Client: The target is UPF0102 protein Csp1_11480 from Corynebacterium: MDHHTATHSRNLRKVGASGEDTAAAWFTGRGYELLCRNYFTLRGEIDIILRTPESDPDHPALVFVEVKWRLDDRYGRGAEAVTPVKLAAMRHAAVRWLAENPRERTETLRFDVLDITEKEITHYEGVGEW

The starting antibody Fv, numbered sequentially along each chain, is: VH: EVQLVQSGAEVKKPGASVKVSCKASGYTFTDHGIYWVRQAPGQGLEWIGEINPKSGFKNFNEKFKSRATLTVDTSTSTAYLELSSLRSEDTAVYYCARRDSLGYWGQGTLVTVSS VL: DIQMTQSPSSLSASVGDRVTITCKASQNIYEFLAWFQQKPGKAPKGLIYSASSLVSGVPSRFSGSGSGTDFTLTISSLQPEDFATYYCQQKFNIPRTFGQGTKVEIK

Co-folded model of the target and the binder:
């Protein structure tokens, strides 16, 4: 039982018991199918892995999500965007996950960011190319 | 100190386009997102969309997505809303506001669409 | 889209009255709710964020409460400058959506 994202939940008291749970519920409430949380490798991690709903123009797609939990209301460089280094690490983790889950593979793969502050949640679709 | 100053009122015919500007001062422009909100006369508030001036990412209310264009010019610290294919129901006051900061709104721009 | 429904649509009150306005969301928005005040001809002004946190510079007679789907704005002792229209807004989903507004008028 691995709860590596427990640190995220401690930083967002106003989002209830866990900001991670809020992020997962945000996606599933919009029709996404939750496939995995907190996927870790030695070289990268992915906070949430989902399949798109039919309403998503990219459907059917797998979506690899970085959840950003911020108390600061300013955009920092890369705070809501994935840096090239981070994206490379996420791609490494995604490749490993796909190798472990070949039946889930879709033709379209997408990287998204869910940016959570104490005031609002913002979804950034397609922050990096596969 | 922090100010968002919008362009002046516009009168347009149906089918035309309008471009509203929102010039920011008193802060680092690329540090904060810009919301666009409108209010038809005697009506409530309607969120149009937002833009992240650092990354260029945008989110839209689907109602406006086919007709609205959000842009920024970081060299002049100015955000723009362009709304095309105007209809009479687009008559409204259009506001820019800083995202995640509830106290910084532009003064509003009245756009009147009439034949 | 998440529908936000305010009650009442309008009310009349006297200076000194305690005023309570409610806002209901069509789905769980946790605490991602803001309250705004708007006077005629002016831009909205933020009062409350995150359901209960007071915006800097807003008088302490304003308070917010609630989570999930049911939210309340309270003005503990209404002042002459508080006669305005009040809006709630959810910031949980795109698009951001507002309640229809509650007009607070002098009795």
């Amino acid at each position: 039982m691995d709860h590596h994202t427990a640190t995220h939940s401690r930083n967002l008291r106003k989002v209830g018991a866990s900001g991670e749970d809020t992020a997962a519920a945000w996606f599933t409430g919009r029709g996404y199918e939750l496939l995995c949380r907190n996927y870790f490798t030695l070289r990268g991690e992915i906070d949430i892995i989902l399949r798109t709903p039919e309403s998503d123009p990219d459907h059917p797609a797998l979506v690899f999500v970085e959840v950003k939990w911020r108390l600061d209301d300013r955009y920092g460089r890369g705070a809501e965007a994935v840096t090239p280094v981070k994206l490379a690490a996420m791609r490494h983790a995604a490749v490993r996950w796909l190798a472990e889950n070949p039946r889930e593979r879709t033709e379209t793969l997408r990287f998204d960011v869910l940016d959570i502050t104490e005031k609002e949640i913002t979804h950034y679709e397609g922050v990096g190319e596969w | 100190e922090v100010q968002l100053v919008q362009s002046g009122a516009e009168v347009k015919k149906p089918g035309a386009s309008v471009k509203v500007s929102c010039k920011a001062s008193g802060y680092t422009f690329t540090d904060h997102g810009i919301y666009w909100v409108r209010q038809a006369p005697g009506q409530g508030l309607e969120w149009i969309g937002e833009i992240n001036p650092k990354s260029g990412f945008k989110n839209f209310n689907e109602k406006f997505k086919s007709r609205a264009t959000l842009t920024v010019d970081t060299s002049t610290s100015t955000a723009y809303l362009e709304l095309s294919s105007l209809r009479s129901e687009d008559t409204a006051v259009y506001y820019c506001a800083r995202r995640d900061s509830l106290g910084y709104w532009g003064q509003g721009t009245l756009v009147t669409v009439s034949s | 889209d998440i529908q936000m429904t305010q009650s009442p649509s309008s009310l009349s009150a006297s200076v000194g009255d305690r005023v309570t306005i409610t806002c209901k969301a069509s789905q769980n928005i946790y605490e991602f709710l803001a309250w705004f005040q708007q006077k005629p001809g002016k831009a909205p002004k933020g009062l409350i964020y995150s359901a209960s946190s007071l915006v800097s510079g807003v008088p302490s007679r304003f308070s917010g409460s609630g989570s999930g789907t049911d939210f309340t704005l309270t003005i503990s002792s209404l002042q002459p400058e508080d006669f305005a229209t009040y809006y709630c807004q959810q910031k949980f989903n795109i698009p951001r959506t507002f309640g229809q507004g509650t007009k607070v008028e002098i009795k």

Consultant: All structures and binding changes here are computed predictions, not observations.

Client: Suppose someone swaps in light Ser52→Thr/Arg96→Ser. Is that an upgrade for binding?

Consultant: No, a large predicted downgrade, with no reliable pose. Light Ser52 has no steady contact, but light Arg96 in CDR-L3 hydrogen-bonds to target Thr122 and the Ile121 backbone. Serine is probably too short to reach them.

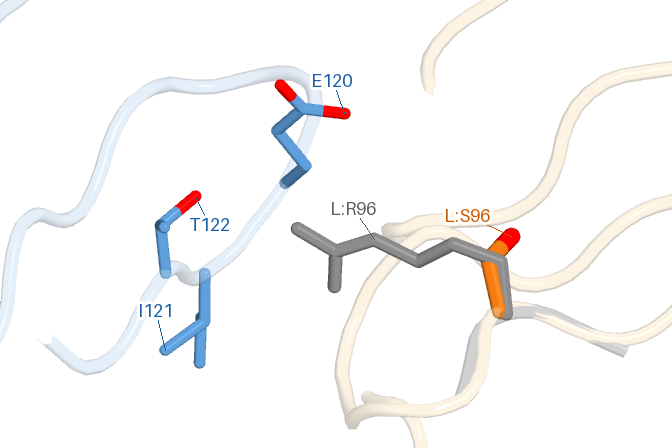
Light Arg96→Ser, overlaid on the earlier pose near target Glu120, Ile121 and Thr122, with the old side chain gray, the new orange and target residues blue. In every panel, a dashed line is a polar contact in that particular model; the text follows the consensus of the predictions, so the two can differ.

Client: Would you expect heavy Asp31→Arg/light Tyr49→Leu to help engage the target?

Consultant: No, it should hinder engagement badly, and the pose becomes uncertain. Heavy Asp31 in CDR-H1 salt-bridges target Arg74, which arginine may repel. Light Tyr49, a framework residue, lies against target Glu118 and Lys119, so its replacement could also contribute.

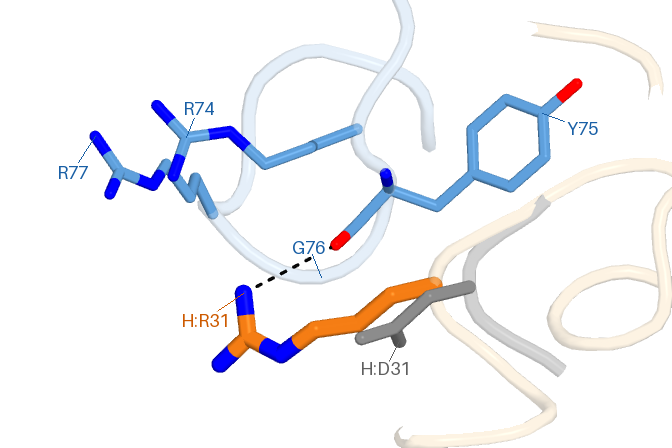
Heavy Asp31→Arg near target Arg74, Tyr75 and Arg77.

Client: What is the expected affinity change for heavy Asn52→Met/light Tyr49→Gln?

Consultant: None to speak of is predicted. Heavy position 52 in CDR-H2 trades target Tyr75 for Tyr124, while light Gln49 keeps only target Lys119. Other Tyr75 contacts fade, but light Arg96 gains a salt bridge to target Glu120, perhaps compensating.

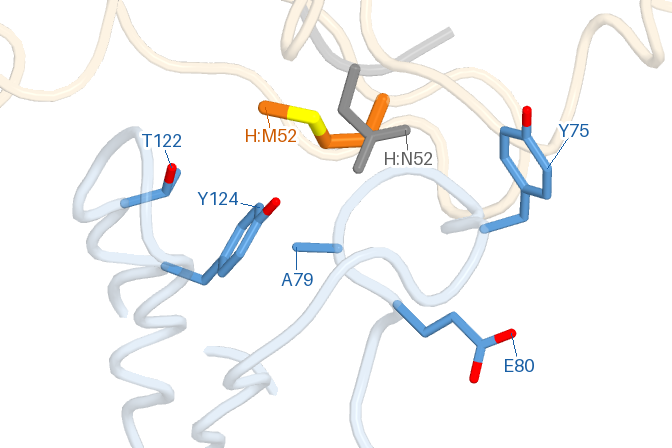
Heavy Asn52→Met near target Tyr75 and Tyr124.

Client: How does heavy Asp31→Ala/light Ser52→Thr compare with the best design so far?

Consultant: It probably matches it in predicted binding. Heavy Ala31 gives up the salt bridge to target Arg74 and only grazes Tyr75, while light Arg96 again pairs with target Glu120. Light Thr52 makes no lasting contact, and its tolerance here implicates light Arg96→Ser in the first design.

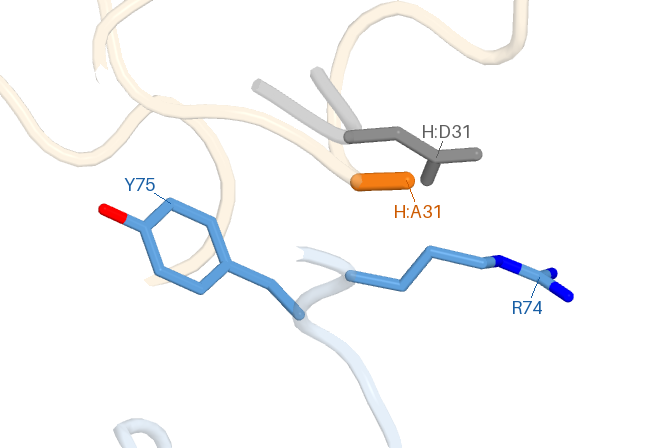
Heavy Asp31→Ala near target Arg74 and Tyr75.

Client: Would light Phe32→His/Lys91→Glu be an upgrade?

Consultant: No, a steep predicted downgrade, without a dependable pose. Light Phe32 in CDR-L1 nestles against target Thr22, Ile116 and Lys119 through Ile121, and light Lys91 in CDR-L3 salt-bridges target Glu120. A more polar ring and an acid facing an acid could each hurt.

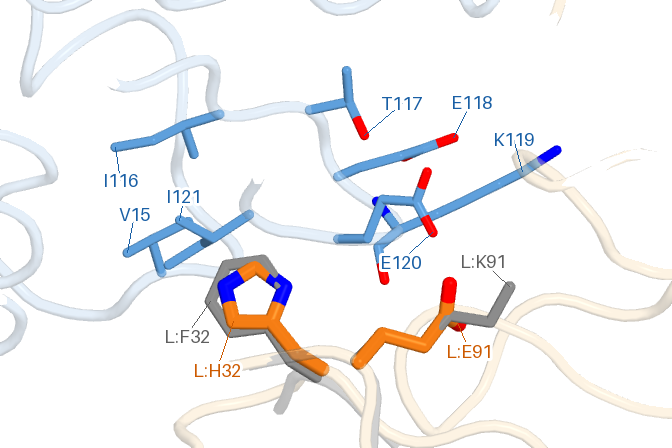
Light Phe32→His/Lys91→Glu, overlaid on the earlier pose near target Ile116, Lys119, Glu120 and Ile121.

Client: Should heavy Tyr35→Phe/light Arg96→Tyr help engagement?

Consultant: No, it should hinder it severely, and no trustworthy pose emerges. Heavy Tyr35 in CDR-H1 hydrogen-bonds to target Glu120, and phenylalanine lacks the necessary hydroxyl. Tyrosine may also fail to reproduce light Arg96's hydrogen bonds.

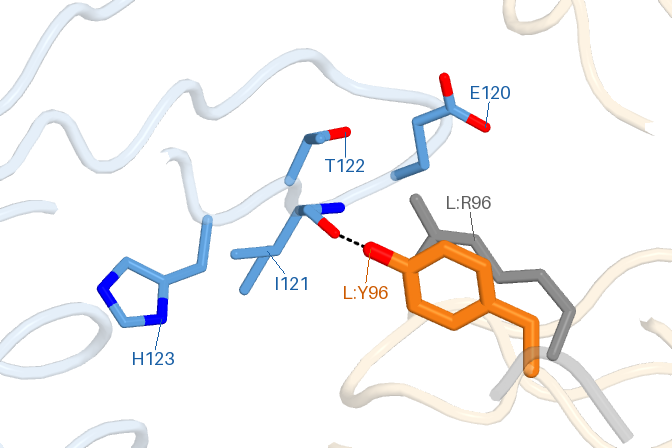
Light Arg96→Tyr near target Glu120, Ile121 and Thr122.

Client: What affinity change do you expect from heavy Ser101→Gln/light Asn93→Leu?

Consultant: A large predicted decrease, with the pose unresolved. Light Asn93 in CDR-L3 hydrogen-bonds to target Trp26, and leucine may be too nonpolar for that spot. Heavy Ser101 has no stable contact, though a longer side chain could disturb CDR-H3.

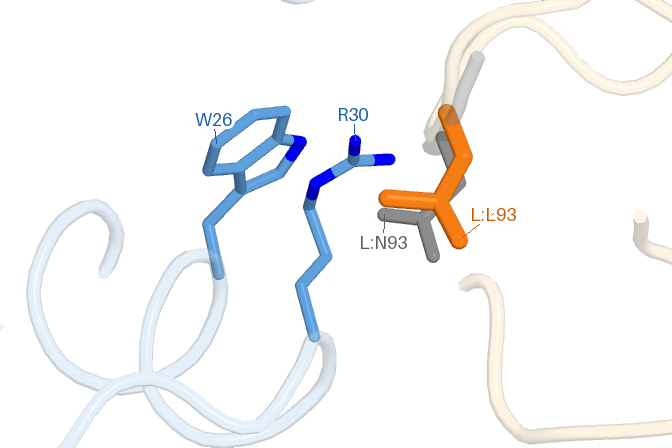
Light Asn93→Leu near target Trp26 and Arg30.

Client: Evaluate heavy Thr30→Leu/light Arg96→Tyr against the best design so far.

Consultant: It is predicted to underperform by far, again without a credible pose. Heavy Thr30 only brushes target Tyr75. Every design lacking light Arg96 fares badly, suggesting that its long, charged hydrogen-bond donor matters, though it is never replaced alone.

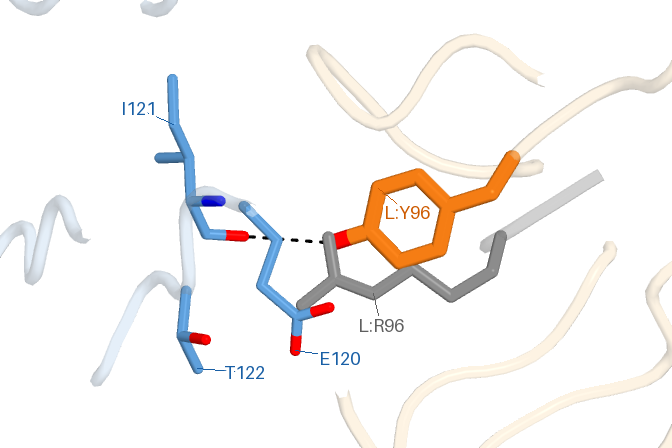
Light Arg96→Tyr near target Glu120, Ile121 and Thr122.

Client: Suppose we swap in heavy Glu50→Ser/light Phe32→Met. Is that an upgrade?

Consultant: No, a major predicted downgrade, with no settled pose. Heavy Glu50 in CDR-H2 sits near the like-charged target Glu120, so removing it seems harmless electrostatically. Losing light Phe32's flat ring is the likelier cause, though the two cannot be separated.

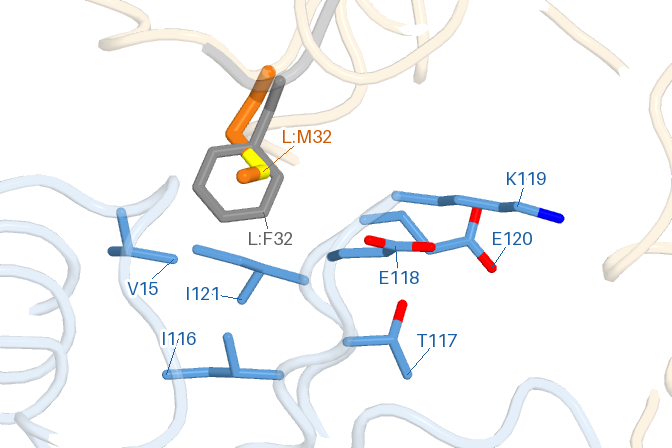
Light Phe32→Met, overlaid on the earlier pose near target Ile116, Lys119, Glu120 and Ile121.

Client: Would you expect heavy His32→Tyr/light Asn93→Asp to help?

Consultant: Yes, it should help, and this becomes the best design so far. Heavy Tyr32 in CDR-H1 keeps histidine's contact with target Arg74 and adds Asp73. Light Asp93 exchanges the hydrogen bond to target Trp26 for a salt bridge with Arg30. Either replacement could supply the gain.

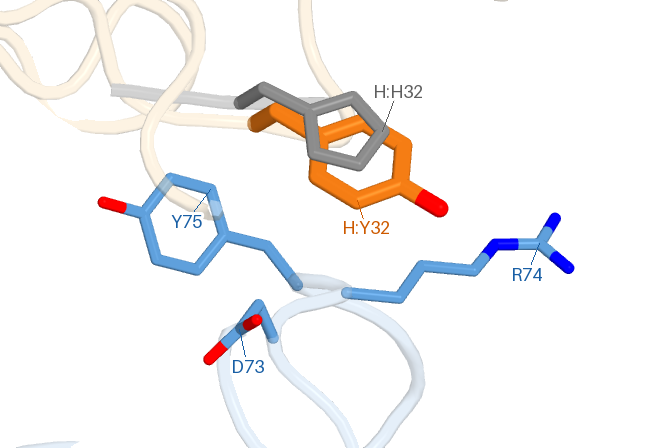
Heavy His32→Tyr near target Asp73, Arg74 and Tyr75.

Client: On that new background, what affinity change is expected for heavy Glu50→Val/Arg99→Lys?

Consultant: A predicted increase, so both carry forward. Heavy Arg99 in CDR-H3 contacts target Tyr75 and salt-bridges Glu120. Lysine leaves Tyr75, bridges both Asp115 and Glu120, and hydrogen-bonds to Thr122, apparently suiting this acidic patch. Heavy Val50 skims target Thr122, as glutamate does, and also Tyr124.

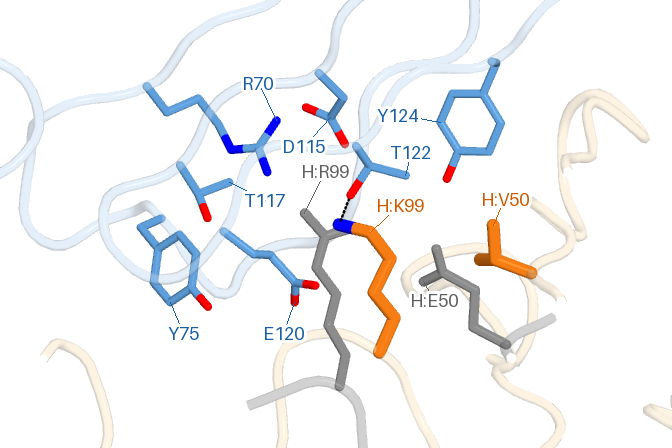
Heavy Arg99→Lys/Glu50→Val near target Asp115, Glu120, Thr122 and Tyr124.

Client: How does heavy Pro53→Val/Leu102→Asp compare with that design?

Consultant: It probably outperforms it in predicted binding, and becomes the best design so far. Heavy position 53 has no steady contact before or after. Heavy Leu102 in CDR-H3 has none either, but aspartate salt-bridges target Lys119, while heavy Asp100 gains a hydrogen bond to target Thr117. These may outweigh the salt bridges that heavy Lys99 and light Lys91 lose with target Glu120.

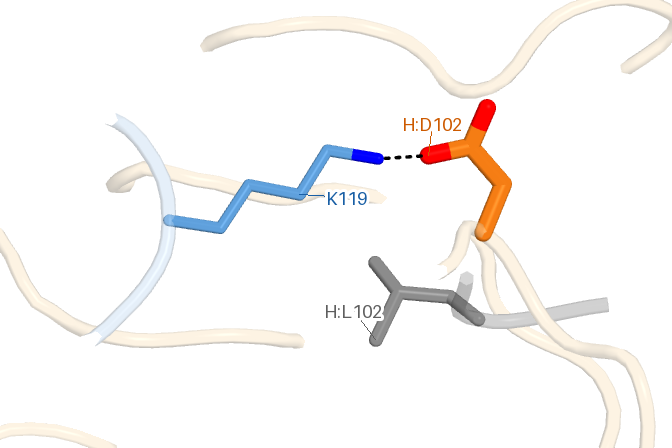
Heavy Leu102→Asp near target Lys119, with the old binder overlaid on the new pose.

Client: Suppose someone swaps in heavy Val50→Glu/light Phe32→Tyr. Is that an upgrade?

Consultant: No, more of a wash in the predictions, so neither is kept. The pose shifts, and heavy Glu50 sits near target Glu120's like charge. Light Tyr32 loses phenylalanine's contacts with target Asn11 and Val15 but holds Lys119 through Ile121, suggesting that a six-membered aromatic ring there suffices.

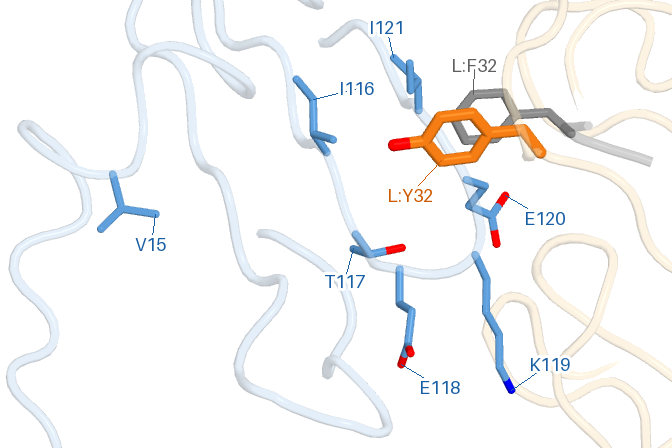
Light Phe32→Tyr near target Val15, Lys119, Glu120 and Ile121.

Client: Would heavy Tyr32→Phe/Ser55→Asn help engagement?

Consultant: No, predicted engagement seems unaffected, so neither is kept. Heavy Tyr32 now rests against target Arg77, whereas phenylalanine only grazes Asp73. Heavy Ser55 in CDR-H2 meets target Ala81, while asparagine lightly touches Ala81 and Val82. Both sites seem forgiving.

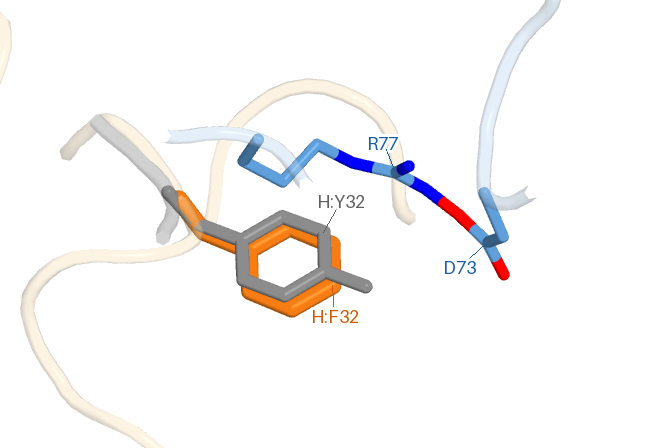
Heavy Tyr32→Phe near target Asp73 and Arg77.

Client: Which design is best overall?

Consultant: The one carrying heavy His32→Tyr/Glu50→Val/Pro53→Val/Arg99→Lys/Leu102→Asp and light Asn93→Asp. It is predicted to bind far better than the start, with moderate confidence in its interface: VH: EVQLVQSGAEVKKPGASVKVSCKASGYTFTDYGIYWVRQAPGQGLEWIGVINVKSGFKNFNEKFKSRATLTVDTSTSTAYLELSSLRSEDTAVYYCARKDSDGYWGQGTLVTVSS VL: DIQMTQSPSSLSASVGDRVTITCKASQNIYEFLAWFQQKPGKAPKGLIYSASSLVSGVPSRFSGSGSGTDFTLTISSLQPEDFATYYCQQKFDIPRTFGQGTKVEIK

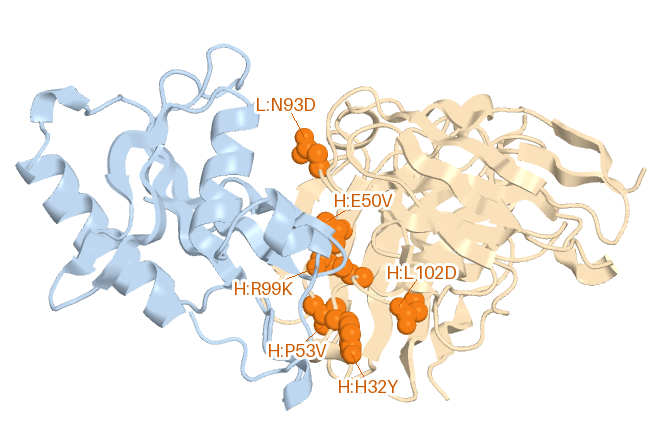
The final complex, with the target pale blue, the binder pale orange and side chains differing from the start as orange spheres.

Client: What does this target want from a binder?

Consultant: The predictions favor a grip on the target stretch from Asp115 to Tyr124. They favor hydrogen-bond donors around its acids: heavy Tyr35 and light Arg96 at Glu120, and heavy Lys99 at Asp115, with light Lys91 also against Glu120. They favor acids at heavy 102 and light 93, facing target Lys119 and Arg30, and phenylalanine or tyrosine at light 32. Heavy Phe57 and light Phe92 add aromatic packing on target Tyr124 and Trp26 respectively, though neither is varied.

They argue against replacing light Arg96 and, more tentatively, against arginine at heavy 31, phenylalanine at heavy 35, glutamate at light 91, leucine at light 93, and histidine or methionine at light 32. Because the replacements come in pairs, each single-position lesson is an inference.